An aspartate in a loop of the target sits where the two chains of this antibody converge, with a heavy-chain isoleucine against it and a light-chain arginine pairing with its charge. The target is a KTSC domain-containing protein from Salsuginibacillus, possibly just one domain of it, and the binder is an Fv. Every structure and every verdict on binding here comes from prediction, not measurement.

Target sequence: MNQNYEPMGSSQIQEVKYDKRTRTLYVKMKNGKTYIHYDVPELEHVSLQSNSEQENYYLTHIYDSYRMRTIEP

Starting design: VH: EVQLVESGGGLVQPGGSLRLSCAASGFTFSVIIDHWVRQAPGKGLEWVAYIDNYSGNAYYADSVKGRFTISADTSKNTAYLQMNSLRAEDTAVYYCARTVYTLDNDPQIHVYWGQGTLVTVSS VL: DIQMTQSPSSLSASVGDRVTITCRASQSISWGLAWYQQKPGKAPKLLIYSADTLASGVPSRFSGSRSGTDFTLTISSLQPEDFATYYCQQRWRYSPWTFGQGTKVEIK

The predicted pose of the binder on its target:
């Protein structure tokens, strides 16, 4: 998990990981929680990583659009 | 303690203009999307426009494109809807609404609504 | 624009009934679907977002589900305060958001 995470330019999000095989986005929060989003297109992950306002992009495009589960630390 | 208060509605002739305001209070720093949603008498909800207060990006329903402009003044914590070239079919109660995204200890979506302001477009 | 086809347009039910309302999106919106309740003369109230996530303060008798482009709002045991009009709304991407036509839930 941690070895494949990519850092985010965000005050609240520490890093993300995208598993292309399962189309799953993992979002590790600075508070220690991880949010998992299922069935996320690869282009959505690319857009997230390239966006100048990554936290805003995540909240407005991914958070309430893709099914989510939470993993406790 | 969060409140949204609409103002600026009223009676206007076809082809006229109105500017609606949505004054917000009680908000903390968050990712915020301001919306305008209208409801013609006896009809359902129709989304009109939204603006992402952080990016400044705005989006419009086809029925209002080119005639309405949504904007926000973060220093006044106020969103606006400038309505030009008004038509009879624009007659409705106009609600402002605010989507607030939080990521801190309890990440959620909240949608707050005002009470609405009536716009009547009639000769 | 994405069309939201909501059904039924109205229904009559008794307190305690299980009520089901559906919305179909004209194209994929993934899980980007919200449900609202509106009572006469009042602003709408958010019930469910992300198709199946209950909004804060909403009773657990409300639930949402998704099957492809078909979305369902269920009230497991209808209460007197649940007689209202319900709307689905797609919140997908930057494209214009759209509401369904609404479903009026009336006392039988």
């Amino acid at each position: 998990m941690n070895q494949n995470y990519e850092p985010m330019g965000s005050s609240q999000i520490q890093e993300v990981k995208y598993d292309k095989r399962t189309r799953t986005l993992y979002v590790k929060m600075k508070n220690g929680k991880t949010y998992i989003h299922y069935d996320v297109p690869e282009l959505e992950h690319v857009s997230l990583q390239s966006n100048s306002e990554q936290e805003n992009y995540y909240l407005t495009h991914i958070y309430d659009s893709y099914r989510m589960r939470t993993i406790e630390p | 303690e969060v409140q949204l208060v609409e103002s600026g509605g009223g009676l206007v002739q076809p082809g006229g203009s109105l500017r609606l305001s949505c004054a917000a209070s009680g908000f903390t720093f968050s990712v915020i999307i301001d919306h305008w949603v209208r409801q013609a008498p006896g009809k359902g909800l129709e989304w009109v426009a939204y603006i992402d207060n952080y990016s400044g990006n705005a989006y419009y329903a086809d029925s209002v494109k080119g005639r309405f402009t949504i904007s926000a003044d973060t220093s006044k914590n106020t969103a606006y809807l400038q309505m030009n070239s008004l038509r009879a079919e624009d007659t409705a109660v106009y609600y402002c609404a605010r989507t607030v995204y939080t990521l801190d200890n309890d990440p959620q979506i909240h949608v707050y609504w005002g009470q609405g302001t009536l716009v009547t477009v009639s000769s | 624009d994405i069309q939201m086809t909501q059904s039924p347009s109205s229904l009559s039910a008794s307190v305690g009934d299980r009520v089901t309302i559906t919305c179909r999106a004209s194209q994929s919106i993934s899980w980007g679907l919200a449900w609202y309740q509106q009572k006469p003369g009042k602003a709408p109230k958010l019930l469910i977002y992300s198709a199946d996530t209950l909004a804060s303060g909403v009773p657990s008798r409300f639930s949402g589900s998704r099957s492809g482009t078909d979305f369902t709002l269920t009230i497991s045991s209808l209460q007197p305060e649940d007689f209202a009009t319900y709307y689905c709304q797609q919140r997908w991407r930057y494209s214009p958001w759209t509401f369904g036509q609404g479903t009026k839930v009336e006392i039988k």

Numbering runs sequentially along each chain. Binder residues are marked HC (heavy chain) or LC (light chain), and unmarked residues are the target's.

That aspartate is Asp64, and its loop, from Tyr63 to Arg67, is held mostly by the light chain. The heavy chain covers the preceding helix around Asn56, Leu59 and Thr60, and its CDR-H3 reaches across to Met29 and Tyr35 on the strands.

In the first round's variant, HC Leu103→Ile, recognition of the target is predicted to be better. This CDR-H3 side chain lies against Met29 and Leu59, along with the polar Gln12 and Glu55, both before and after the swap. Either isomer suits such a partly greasy patch, and the contacts alone don't explain the gain. The isoleucine is carried forward.

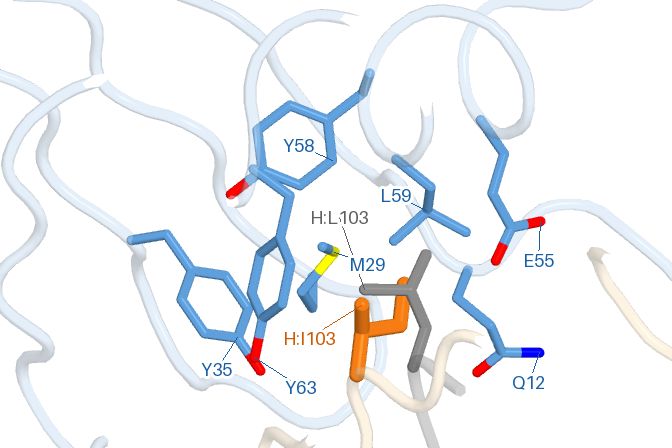
HC Leu103→Ile near Gln12, Met29, Glu55 and Leu59, with the old side chain gray, the new one orange and the target's residues blue. Each close-up shows one of several predicted models, with close polar atoms joined by dashes; only those that persist from model to model count as bonds in the text.

In terms of predicted binding, HC Ser55→Asp/LC Gly32→Glu makes the binder far inferior to the best design so far. Beforehand, HC Ser55 in CDR-H2 only grazes Tyr5, and LC Gly32 in CDR-L1 brushes Asp64 and Ser65. With both acids present, the antibody cannot be placed reliably on the target, so there are no new contacts to read. This round cannot apportion blame, and both swaps are dropped.

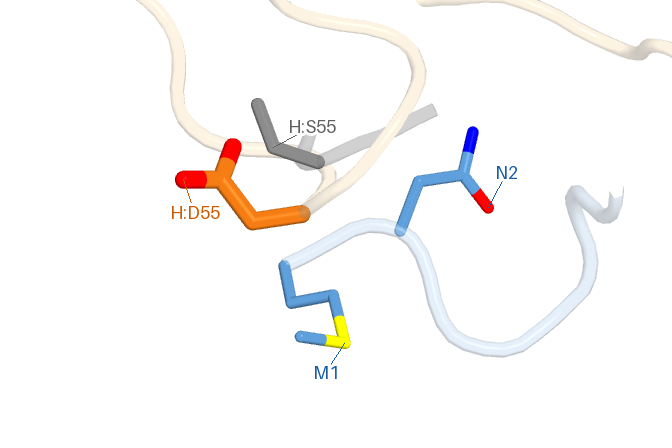
HC Ser55→Asp, with the variant laid onto the earlier design's pose, near Met1 and Asn2.

When LC Gly32→Glu alone is introduced into the best design so far, modelled binding is severely weakened, and again no trustworthy pose emerges. A long, acidic side chain here probably crowds the loop at Ser65 and repels Asp64. This swap is enough to account for the previous collapse, which leaves the effect of HC Ser55→Asp unknown. The glycine stays.

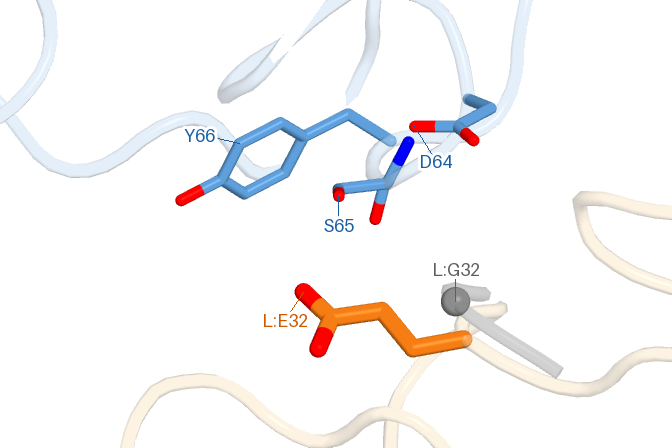
LC Gly32→Glu beside Asp64, Ser65 and Tyr66.

In the HC Ile32→Pro/HC Ile33→Tyr variant, predicted recognition is poorer. In CDR-H1, HC Ile32 has no stable contact and the proline only skims Asn56 and Thr60, while the tyrosine rests on Thr60 as HC Ile33 does. Elsewhere, HC Tyr101 picks up Tyr63 and the LC Arg93 backbone bonds to Ser65, but HC Val31 loses Leu59. The proline may distort the loop, or the larger ring may displace it. Neither swap is tested alone, and neither is kept.

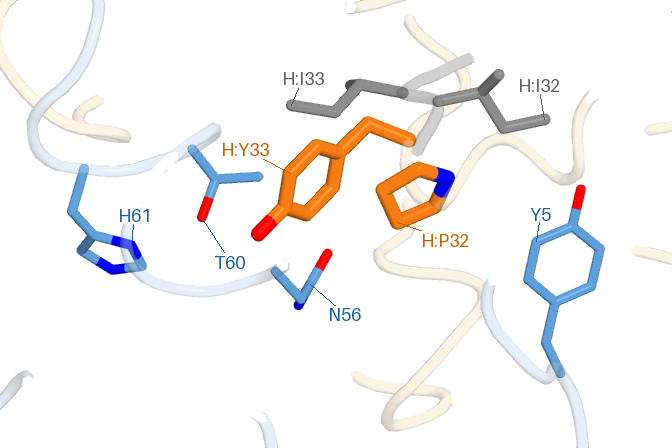
HC Ile32→Pro/HC Ile33→Tyr with Tyr5, Asn56, Thr60 and His61.

As for binding the target, HC Phe29→Gln is expected to leave the binder on par with the best design so far. The CDR-H1 phenylalanine leans on Tyr5, whereas the glutamine finds no lasting partner. That aromatic contact therefore seems to contribute little. The phenylalanine is retained.

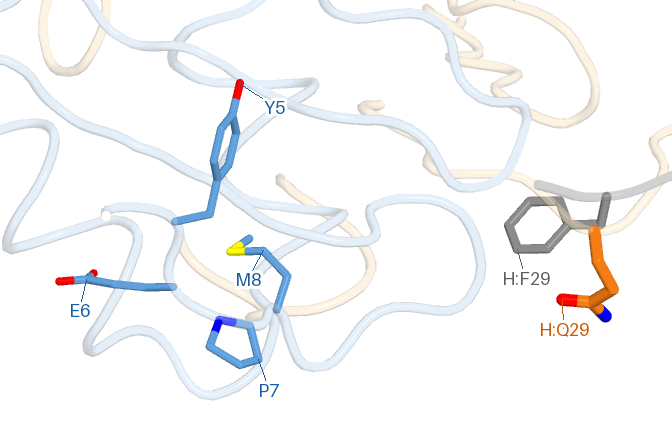
HC Phe29→Gln near Tyr5, Glu6, Pro7 and Met8.

When HC Val31→His/LC Trp31→Tyr is introduced, predicted binding improves. The CDR-H1 valine touches Asn56 and Leu59. Histidine keeps both, extends to Glu55, and hydrogen-bonds to Glu55 and Asn56. In CDR-L1, the tyrosine behaves like the tryptophan, lying against Tyr66 and Arg67 and keeping the backbone-to-backbone hydrogen bond with Ser65. A polar ring meeting the helix's polar side chains is the more obvious explanation, but the swaps arrive together and neither can claim the credit. Both are carried forward.

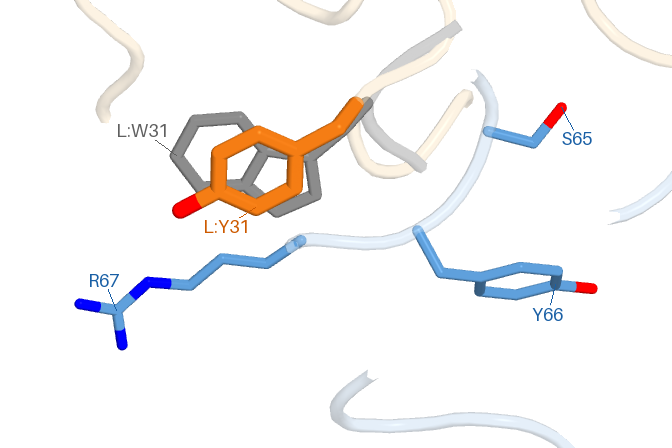
LC Trp31→Tyr with Ser65, Tyr66 and Arg67.

In the HC Pro107→Ile variant, computed recognition of the target is better. The CDR-H3 proline sits against Tyr35 and Tyr63, with a hydrogen bond from its backbone to Tyr63. Isoleucine preserves all this, reaches Tyr58 and Leu59 as well, and adds a backbone hydrogen bond to Tyr35, while HC Asp106 gives up its own bond to that tyrosine. The larger side chain probably fills this hydrophobic patch more fully, and replacing proline also frees a backbone NH as a possible donor. The swap is kept.

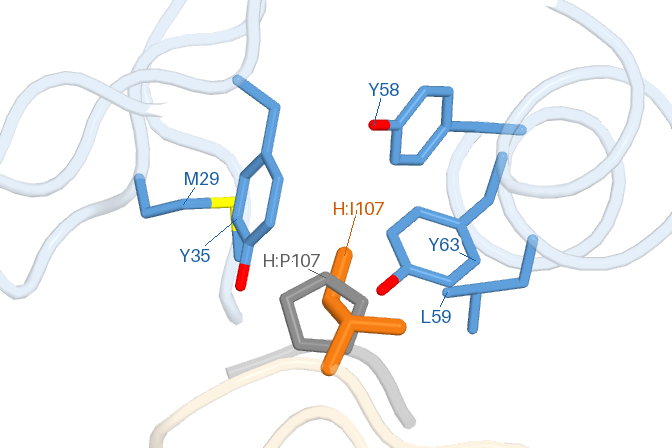
HC Pro107→Ile among Met29, Tyr35, Tyr58, Leu59 and Tyr63.

In terms of modelled binding, HC Asn57→Gln/HC Asp106→Ser puts the binder level with the best design so far. Neither amide at the CDR-H2 position engages the target steadily. In CDR-H3, HC Asp106 forms a salt bridge with Lys33, while serine makes only glancing contact with Lys33 and Tyr35. The bridge appears dispensable, as charge pairs often are when water competes for them. Neither swap is adopted.

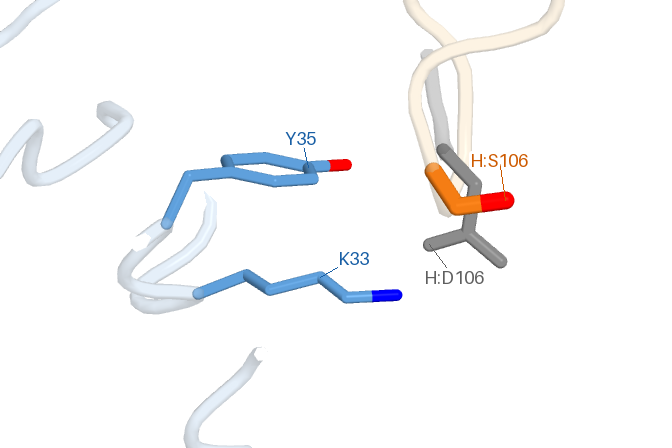
HC Asp106→Ser next to Lys33 and Tyr35.

When HC Asp52→Ile goes into the best design so far, predicted binding is essentially unchanged. This CDR-H2 position trades a hydrogen bond to Asn56 for packing against Thr60. Nearby, HC Tyr54 gains contact with Tyr57 and His61 but loses its hydrogen bond to Glu53, and HC His31 no longer presses against Asn56. The gains and losses plausibly cancel, and the aspartate stays.

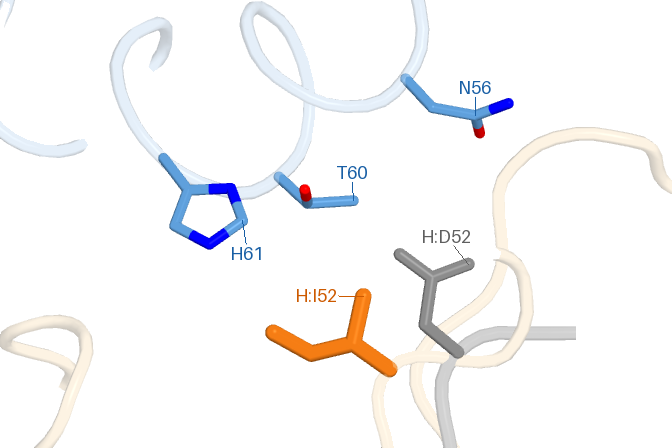
HC Asp52→Ile with Asn56, Thr60 and His61.

In the LC Arg93→Ser variant, recognition is predicted to remain intact. The CDR-L3 arginine lies along Glu44 and His61, forming a salt bridge with Glu44 and a hydrogen bond to Tyr66. Serine keeps only His61, now bonding to its backbone, and LC Trp92 slips off Ser65. The new bond may compensate, or the arginine's contacts may be worth less than they look. The swap is not taken up.

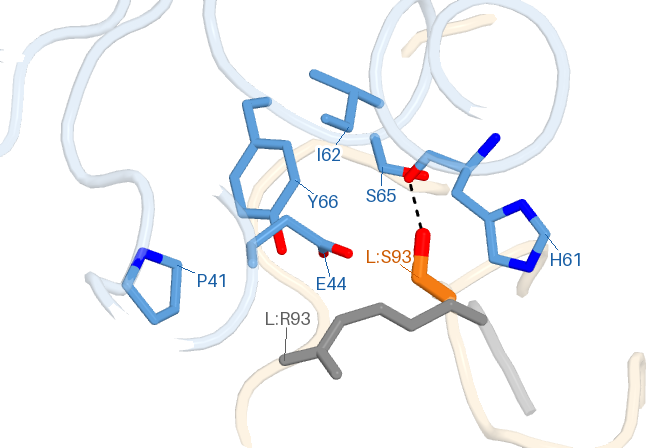
LC Arg93→Ser near Glu44, His61, Ser65 and Tyr66.

For binding the target, LC Ser30→Asn is computed to be about as good as the best design so far. Both residues touch Tyr66 from CDR-L1, but asparagine lacks the serine's hydrogen bond to the Ser65 backbone. That bond seems expendable, perhaps because LC Tyr31 holds the same stretch of backbone. The serine remains.

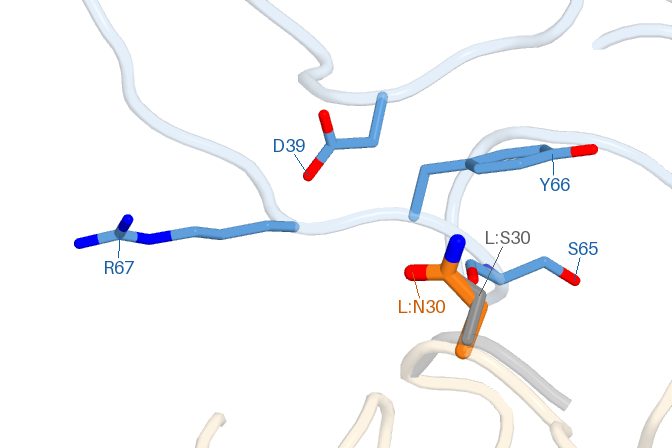
LC Ser30→Asn with Asp39, Ser65, Tyr66 and Arg67.

When LC Gly32→Ala is introduced, expected binding hardly moves. Where glycine just brushes Asp64 and Ser65, the added methyl group settles against Ser65. Glycine itself is thus not required, which suggests that glutamate's trouble lies in its length, its charge or both. Alanine offers no clear advantage and is left out.

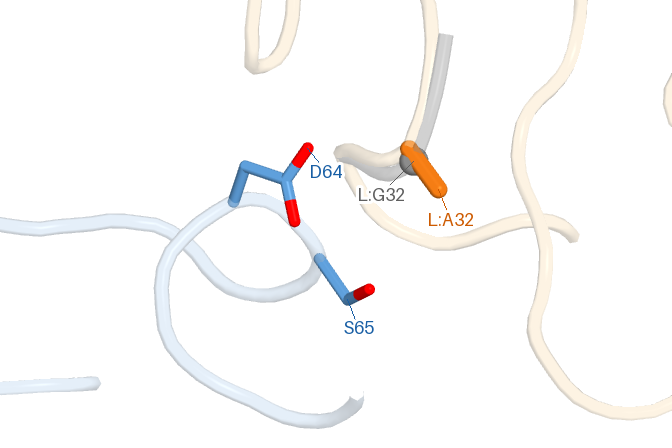
LC Gly32→Ala beside Asp64 and Ser65.

In the HC Ile103→Met variant, modelled recognition is preserved. By now the isoleucine touches Ile13 in addition to Gln12, Met29, Glu55 and Leu59. Methionine keeps all but Ile13, and LC Arg93 loses its hydrogen bond to Tyr66. Since an unbranched chain does about as well, branching alone is unlikely to explain isoleucine's earlier edge over leucine. The isoleucine stays.

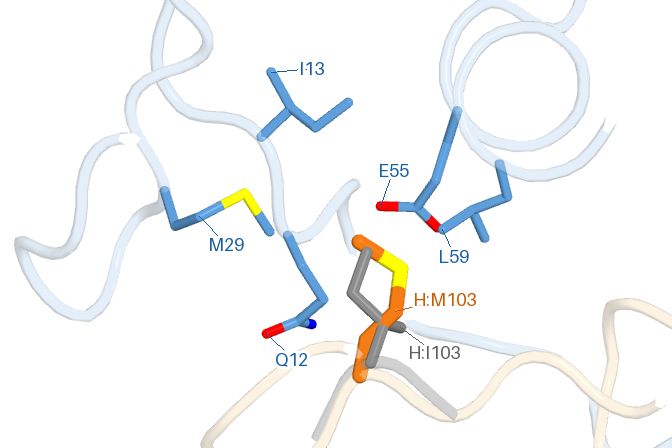
HC Ile103→Met among Gln12, Ile13, Met29, Glu55 and Leu59.

In terms of predicted binding, HC Asn105→His is on par with the best design so far. This CDR-H3 residue hydrogen-bonds to Asn31 through its backbone in both versions, which presumably explains why the side chain makes so little difference. The asparagine is retained.

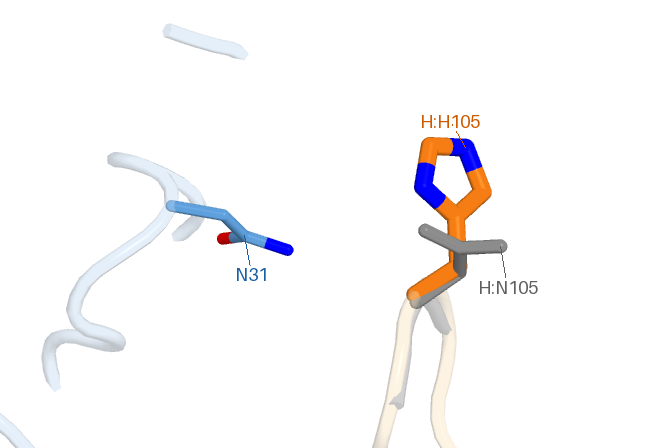
HC Asn105→His next to Asn31.

When LC Ser50→Lys is put into the best design so far, computed binding stays much the same. The CDR-L2 serine touches Asp64 and bonds to its backbone. Lysine bonds to the Tyr63 backbone instead and stretches over Tyr63, Asp64, Tyr66 and Met68. HC Tyr101 also gains packing and a hydrogen bond with Asp64, and LC Gly32 gains a backbone-to-backbone bond with Ser65. The cost of ordering and desolvating a lysine may offset all this, though the contacts don't settle the matter. The swap is not kept.

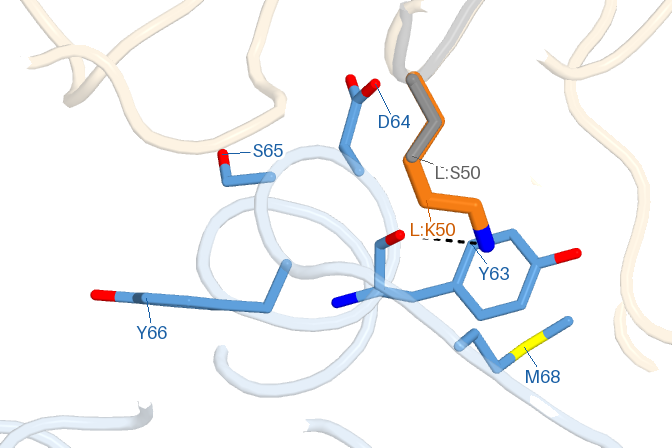
LC Ser50→Lys with Tyr63, Asp64, Ser65, Tyr66 and Met68.

The best design overall is therefore the one from the seventh round, carrying HC Val31→His/HC Leu103→Ile/HC Pro107→Ile/LC Trp31→Tyr. It is predicted to bind far better than the starting design, and its interface is modelled with confidence.

Final design: VH: EVQLVESGGGLVQPGGSLRLSCAASGFTFSHIIDHWVRQAPGKGLEWVAYIDNYSGNAYYADSVKGRFTISADTSKNTAYLQMNSLRAEDTAVYYCARTVYTIDNDIQIHVYWGQGTLVTVSS VL: DIQMTQSPSSLSASVGDRVTITCRASQSISYGLAWYQQKPGKAPKLLIYSADTLASGVPSRFSGSRSGTDFTLTISSLQPEDFATYYCQQRWRYSPWTFGQGTKVEIK

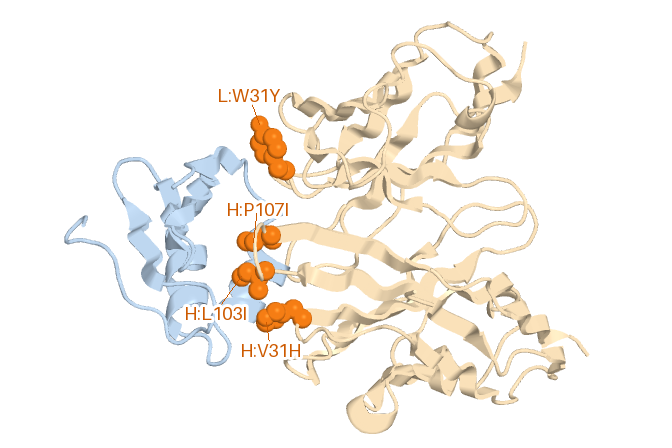
The whole final complex, with the target pale blue, the binder pale orange and the side chains that differ from the start as orange spheres.

For this target, the predictions favor hydrophobic CDR-H3 side chains on the patch formed by Met29, Tyr35, Tyr58, Leu59 and Tyr63: isoleucine or methionine at HC 103, and isoleucine over proline at HC 107. They also favor, as a pair, a hydrogen-bonding histidine at HC 31 facing Glu55 and Asn56 and a tyrosine at LC 31 against Tyr66 and Arg67. HC Tyr101 on the helix, and HC Ile109, LC Arg91 and LC Trp92 on the Asp64 loop, support the modelled interface in both the starting and final designs, although no swap tests them.

Polar contacts from HC 52, HC 105, HC 106, LC 30, LC 50 and LC 93 look negotiable, since the swaps tried there leave predicted binding about level. What the predictions argue against is proline and tyrosine together at HC 32 and HC 33 and, above all, glutamate at LC 32, where the approach to Asp64 and Ser65 appears to need something small and uncharged, such as glycine or alanine.